# An antibody Fv against a Lactobacillaceae DUF5640 protein

The binder covers a tyrosine-rich patch of strands and loops on a DUF5640 domain-containing protein from Lactobacillaceae. All structures and binding effects described here are inferred by computation, not observed.

Target: MRLKELAVGVAATAMLGAGFVSGAQQVSAAAWHKGSPKLFIGTWKSDGYPLYKFTANKITVYGKGGGTSKAMYKYLGHKKYTVKYKVQGYHYKETFTYVDSHKLKGHGFNLTR

Starting design: VH: QVQLQQSGAEVMKPGASVKISCKGTGYSLGIWYNEWVKQRPGHGLERIGEIFSPIGRINYNEKFRGKATFTADKSSKTAYMQLSSLTSEDSAVYYCARAEYPEGVAAYWGQGTSVTVSS VL: DVLMTQTPLSLPVSLGDQASISCRSSQSVLDIFGEPVLEWYLQKPGQSPKLLIYKASNRASGVPDRFSGSGSGTDFTLKISRVEAEDLGVYYCFQALGLSFTFGGGTKLEIK

Backbone model:
Amino acid sequence: MRLKELAVGVAATAMLGAGFVSGAQQVSAAAWHKGSPKLFIGTWKSDGYPLYKFTANKITVYGKGGGTSKAMYKYLGHKKYTVKYKVQGYHYKETFTYVDSHKLKGHGFNLTR
Amino acid sequence: QVQLQQSGAEVMKPGASVKISCKGTGYSLGIWYNEWVKQRPGHGLERIGEIFSPIGRINYNEKFRGKATFTADKSSKTAYMQLSSLTSEDSAVYYCARAEYPEGVAAYWGQGTSVTVSS
Amino acid sequence: DVLMTQTPLSLPVSLGDQASISCRSSQSVLDIFGEPVLEWYLQKPGQSPKLLIYKASNRASGVPDRFSGSGSGTDFTLKISRVEAEDLGVYYCFQALGLSFTFGGGTKLEIK
């Protein structure tokens, strides 16, 4: 489950111990919000199996190496959101496109609810 | 019934790269974990890492980060591992194993692929 | 990193004996829900490993009930109530907690 931001073209990225402060420099206008995007709330599935659940404050990543974490997000415009979270000691950032109330797109995959 | 077929044995020179495949048959779901495991002659099992097919999420054992690279083709239910910059330490049998979602328990194993790195 | 220590390294038995194999982890292998993420595998000579036990105590499909797993956070045991010839080989424990998934060093079950 360790994922780098560029790891093999996968949608999920992870940085072990590096966190979001690695190589720190002044970052203007980065507007991280606590919690999940309101449009994301619910359980999102692939092939009928749940993969992500968003509540107001948390994300649950289903399956091996998963868990429940406080979530933070930022809106990138054009229905795109980056969500960051930490499960099992690893930090993740993941960008989703909200297509409609039934479809959420990640990098190279689709989710339905 | 689920079966995993790995690509055939490889004899390689030091410094080369090799790509091993693991094709799954006998199940209809595109949701699986593919584990990669190394076993040197006379040694125990050593996990290399896994890829989670639906979203391509990868976990590497840090020992193998930079050595191993994983990819997967969901439609053909095939996982791939590339080993780079081969040395004699890479001479081993490499197993793939397929784990069921959501437990992630490696219930199915391939026959193994022997890689021999010779000078 | 979680270290998995198996004992004994070699366990000579007569057919029909009880056998007990220990696995100790350097850290708890309980997930945040209290479930042990601990598995047992058997590898017979010349064969791929086969799953025997998952979540410390659950038998995989097709595994005889003479195999049982038990244990808690750091200490786990695989027991075979009556060893048969098909049970000979190397047993591995495996922890799958977090992203540090590791095998134990193995225990060879062999004829005296």

Binder residues carry H: or L: for the heavy or light chain and are numbered sequentially along each. Residues without a prefix are the target's.

At the start, H:I31 and H:Y101 lie against Y49, while H:F52, H:P54 and H:I55 cover L51, Y52 and F109. H:E35 and H:E50 form salt bridges with K64, and L:L99 rests on Y90. Each trial modifies the running best, initially this design.

## The heavy-chain loops and CDR-L3

Is predicted binding enhanced by I to Y at position H:31 with I to T at H:55? No, it is diminished. The isoleucines pack against Y49 and against Y52 and F109, respectively. The variant yields no reliable pose, so contacts cannot say which mutation is responsible, and the starting design stays.

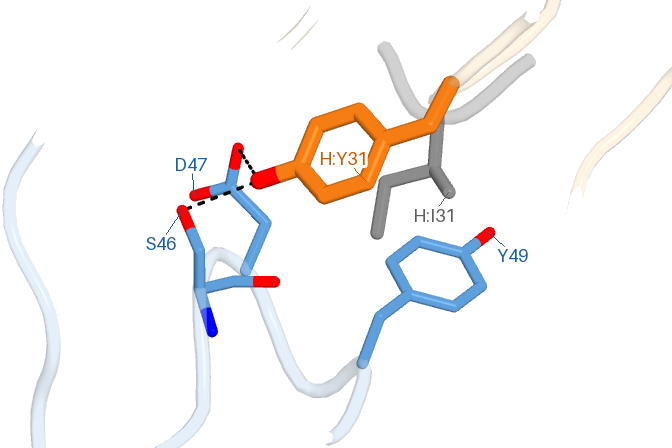
I to Y at H:31 near S46, D47 and Y49, with the old side chain gray, the new one orange and target residues blue. Here and below, any dashes link polar atoms that lie close in one sampled model; only those that persist from model to model count as bonds in the text.

Is G to P at position H:104, with S to P at L:100, expected to be deleterious? No, it is predicted to be highly advantageous. H:P104 only grazes K64, to which the glycine's backbone hydrogen-bonds, and L:P100 makes a faint new contact with Y90.

As the binder shifts, L:L97 gains a backbone hydrogen bond to Q88 and L:F101 meets G65. H:E50 loses its salt bridge, and H:Y101 leaves P50 and L51. Proline restricts backbone motion, so stiffer loops may explain the gain, though neither mutation can be credited alone. Both carry forward.

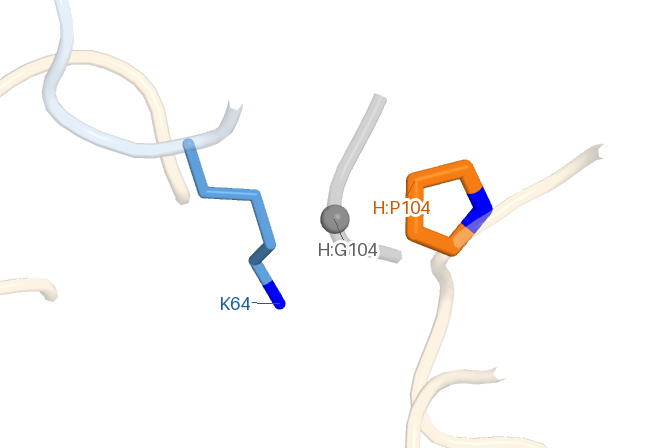
G to P at H:104 beside K64.

True or false: P to V at position H:54 with I to T at H:55 would cost some modelled binding. False; predicted binding improves. H:V54 packs against L51 and F109, which the proline now only brushes, and H:T55 keeps the contacts with Y52 and F109. H:R47 moves away from the like charge of K64, although hydrogen bonds to the Y62 and G108 backbones disappear.

Valine plausibly fits this hydrophobic patch better. Threonine's presence in an improved design also casts suspicion on the earlier H:Y31. This trial gives the new running best, in whose model the H:P104 backbone hydrogen-bonds to K64.

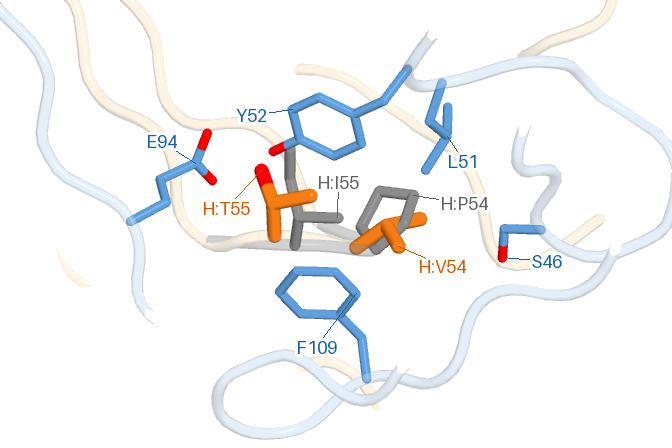
P to V at H:54 and I to T at H:55 among L51, Y52 and F109.

Relative to the running best, would R to E at position H:57 with L to M at L:99 be expected to raise or lower binding? Lower it sharply, the prediction says, so neither is kept. H:R57 hydrogen-bonds to the K64 backbone and lies against Y92. L:L99 touches G65, Q88 and Y90, with a backbone hydrogen bond to Q88. No dependable pose emerges, but glutamate could not replace arginine as a donor to a backbone carbonyl.

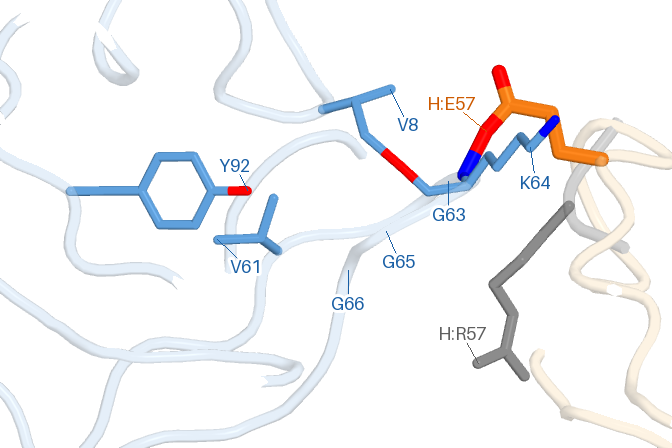
R to E at H:57 near K64, G65 and Y92.

## The surface around Y49

Does Y to F at position H:101 with P to D at H:102 enhance modelled binding? No, it is greatly diminished, and the pair is dropped. Both positions still touch Y49, and H:F101 also reaches L51, Y62 and G63. However, H:L29 leaves Y49 and H:N59 loses its hydrogen bond to Y92. Wider contact at one position does not ensure a better interface.

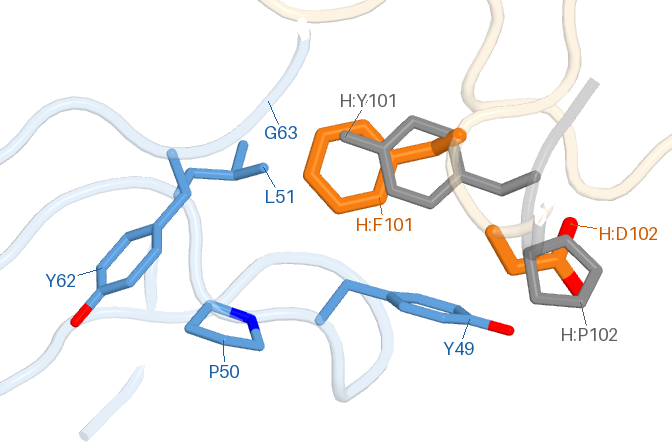
Y to F at H:101 and P to D at H:102 near Y49, L51 and Y62, with the old binder laid onto the new pose.

Is G to S at position H:30, with P to D at H:102, deleterious? Yes, severely so in the prediction, and the running best stands. H:S30 skims D47, where glycine has no steady contact, and H:D102 adds a hydrogen bond to Y49. The shifted pose restores the starting contacts of H:E50 and H:Y101 but again loses those of H:L29 and H:N59. The aspartate common to both trials suggests that proline suits this spot better, though the mutation is never tested alone.

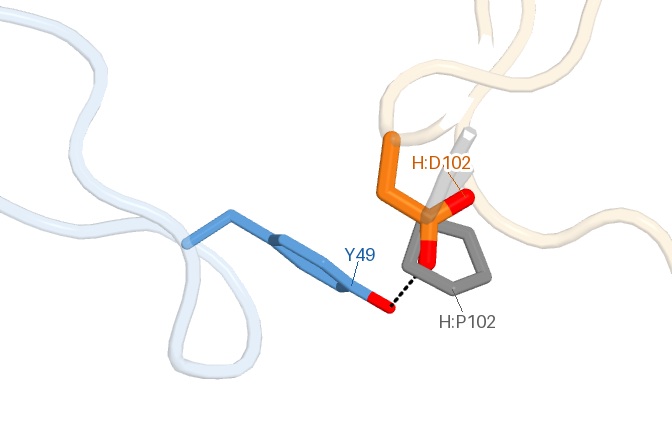
P to D at H:102 beside Y49.

## The loop bearing K64

True or false: E to N at position H:50 with F to W at L:101 would sacrifice computed binding. True, much predicted binding is lost, and both are discarded. The glutamate's slight contact with K64 vanishes, while tryptophan covers K64 and G65 as phenylalanine does. L:L99 loses G65 and its bond to Q88, and H:N59 releases Y92. The larger ring may displace its neighbours, or the negative charge near K64 may be missed.

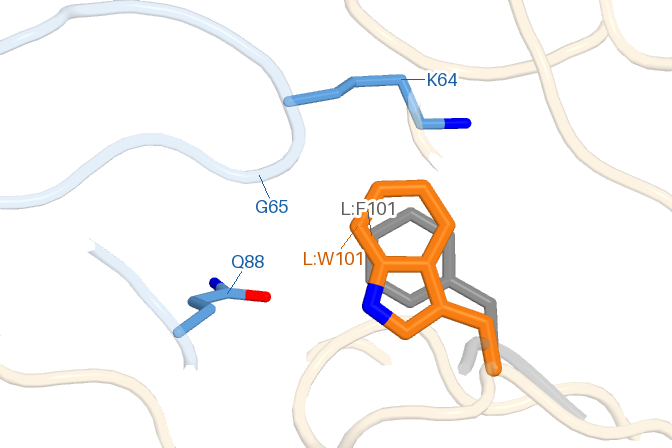
F to W at L:101 near K64, G65 and Q88, with the old binder laid onto the new pose.

Would Y to W at position H:33 with P to W at H:104 be expected to raise or lower binding? Lower it greatly, by the prediction, leaving the running best unchanged. Both tryptophans pack against K64, but H:33 loses G63 and its hydrogen bond to the K64 backbone. The binder shifts, gaining a salt bridge from H:K74 to D47 while H:L29, H:V54 and H:N59 lose contacts and H:R47 nears K64. Two such rings may crowd the lysine.

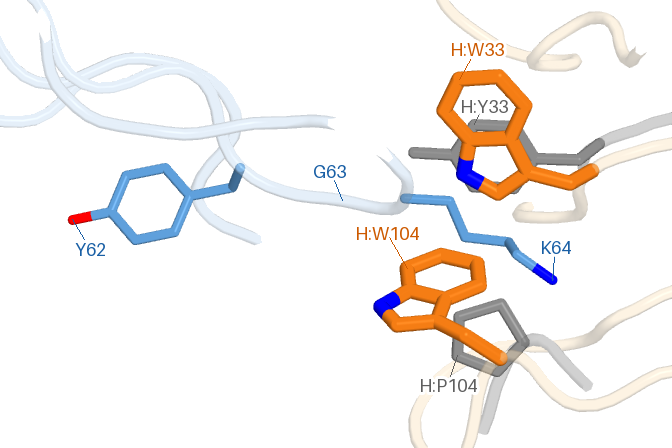
Y to W at H:33 and P to W at H:104 near Y62, G63 and K64.

## The strands and neighbouring loops

Is computed binding enhanced by L to V at position H:29 with R to F at H:57? No, it falls steeply, and neither is retained. Valine still meets Y49. Phenylalanine keeps Y92 and adds A7, V8 and E94, but cannot make arginine's hydrogen bond to the K64 backbone. The bond from H:N59 to Y92 also goes, so the extra packing apparently fails to replace these polar links.

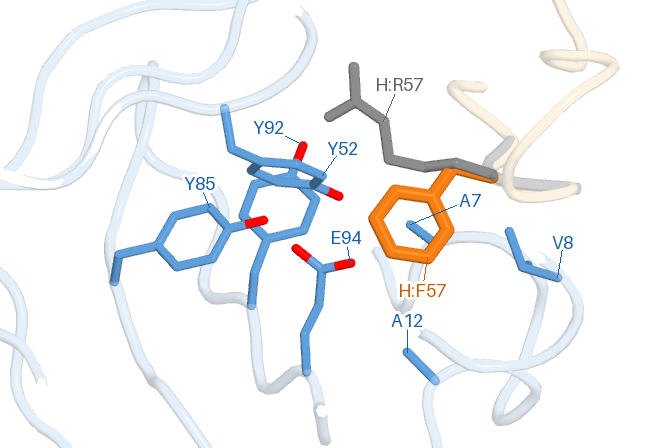
R to F at H:57 near A7, V8, Y92 and E94, with the old binder laid onto the new pose.

Is A to Y at position L:96 with G to L at L:98 deleterious? Yes, it is predicted to be very damaging, and the pair is set aside. Tyrosine presses on K64, which alanine hardly reaches, while leucine stays as marginal to Q88 as glycine. The pose moves, perhaps to accommodate the bulk, but the contacts do not explain so large a loss.

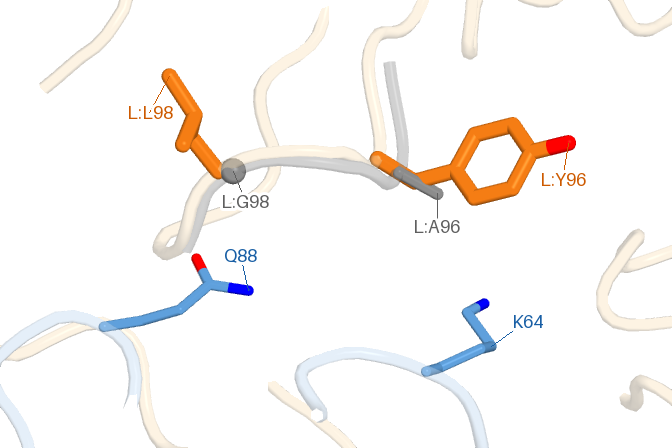
A to Y at L:96 and G to L at L:98 near K64 and Q88.

True or false: T to V at position H:55 with F to L at L:101 would weaken predicted binding. True, modelled binding drops heavily, so the running best holds. H:V55 keeps F109 but loses Y52, and L:L101 keeps K64 but loses G65. The shifted binder gains hydrogen bonds to the G108 and P50 backbones, while H:L29 leaves Y49. A flat ring may suit the glycine-rich loop better than leucine does.

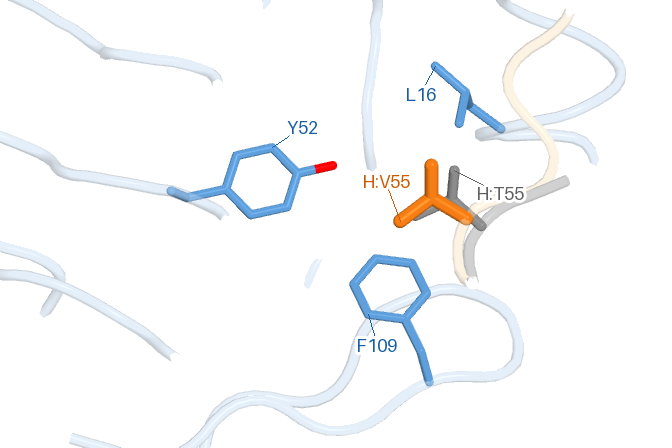
T to V at H:55 near Y52 and F109, with the old binder laid onto the new pose.

Would R to W at position H:57 with L to H at L:99 be predicted to raise or lower binding? It is expected to lower it substantially, and neither carries forward. Tryptophan stays on Y92 and trades the K64 backbone bond for one to E94. Histidine retains only Y90, and as the pose shifts, both L:99 and L:L97 lose their bonds to Q88. A new contact between L:I32 and G67 seems poor compensation.

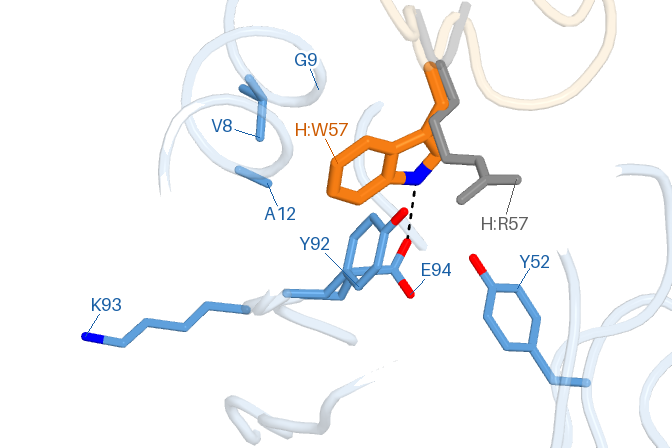
R to W at H:57 near V8, Y92 and E94, with the old binder laid onto the new pose.

## The backbone from Y62 to K64

Does Y to L at position H:33 with R to I at H:57 enhance predicted binding? No, it is drastically diminished, and both are rejected. The original residues each hydrogen-bond to the K64 backbone, which neither aliphatic side chain can do. That loss may matter, but there is no trustworthy pose to confirm it.

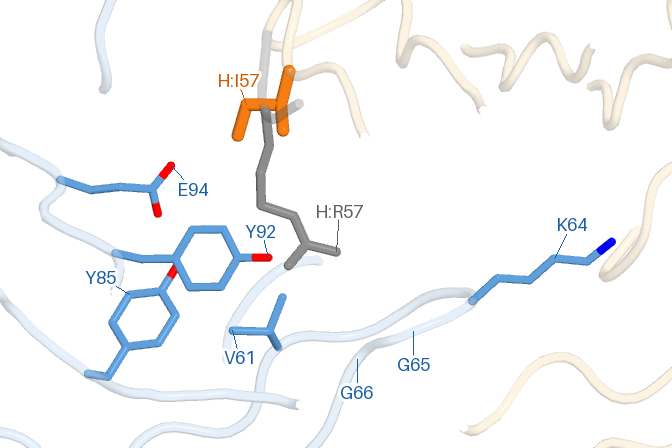
R to I at H:57 near K64, G65 and Y92.

Is F to K at position H:52 with P to G at H:104 deleterious? Yes, strongly so by computation, and the pair is not kept. Lysine exchanges packing on L51 for a hydrogen bond to the Y62 backbone, and glycine loses the backbone bond to K64. H:E50 and H:Y101 regain their starting contacts, but H:V54 leaves L51, and H:L29 and H:N59 disengage. A charge beside L51 and a looser loop could both contribute.

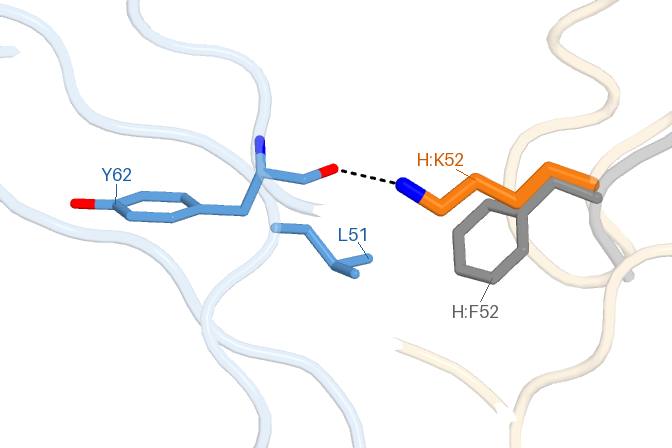
F to K at H:52 beside L51 and Y62.

## What this target wants

The best design comes from the third trial and combines H:V54, H:T55, H:P104 and L:P100. Its interface is confidently modelled, and its predicted binding is far better than the starting design's.

Final design: VH: QVQLQQSGAEVMKPGASVKISCKGTGYSLGIWYNEWVKQRPGHGLERIGEIFSVTGRINYNEKFRGKATFTADKSSKTAYMQLSSLTSEDSAVYYCARAEYPEPVAAYWGQGTSVTVSS VL: DVLMTQTPLSLPVSLGDQASISCRSSQSVLDIFGEPVLEWYLQKPGQSPKLLIYKASNRASGVPDRFSGSGSGTDFTLKISRVEAEDLGVYYCFQALGLPFTFGGGTKLEIK

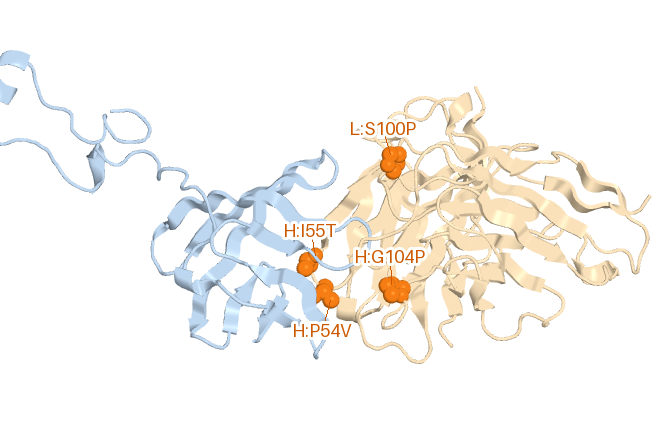
The final complex, with the target pale blue, the binder pale orange and side chains that differ from the start as orange spheres.

The predictions favor surrounding K64 with an acid at H:35, an aromatic ring at L:101, and hydrogen bonds from H:Y33, H:R57 and the backbone of H:P104. They favor nonpolar cover for L51 and F109 from H:F52 and H:V54, with H:T55 reaching Y52. H:L29, H:I31, H:Y101 and H:P102 cover Y49, H:N59 bonds to Y92, and L:L97 and L:L99 hold Q88 through their backbones.

Because mutations come in pairs, individual preferences remain inferences. The models argue against extra bulk around K64, new charges at H:52 or H:102, and replacing H:R57. They also disfavor gaining new contacts at the expense of the H:L29 and H:N59 anchors.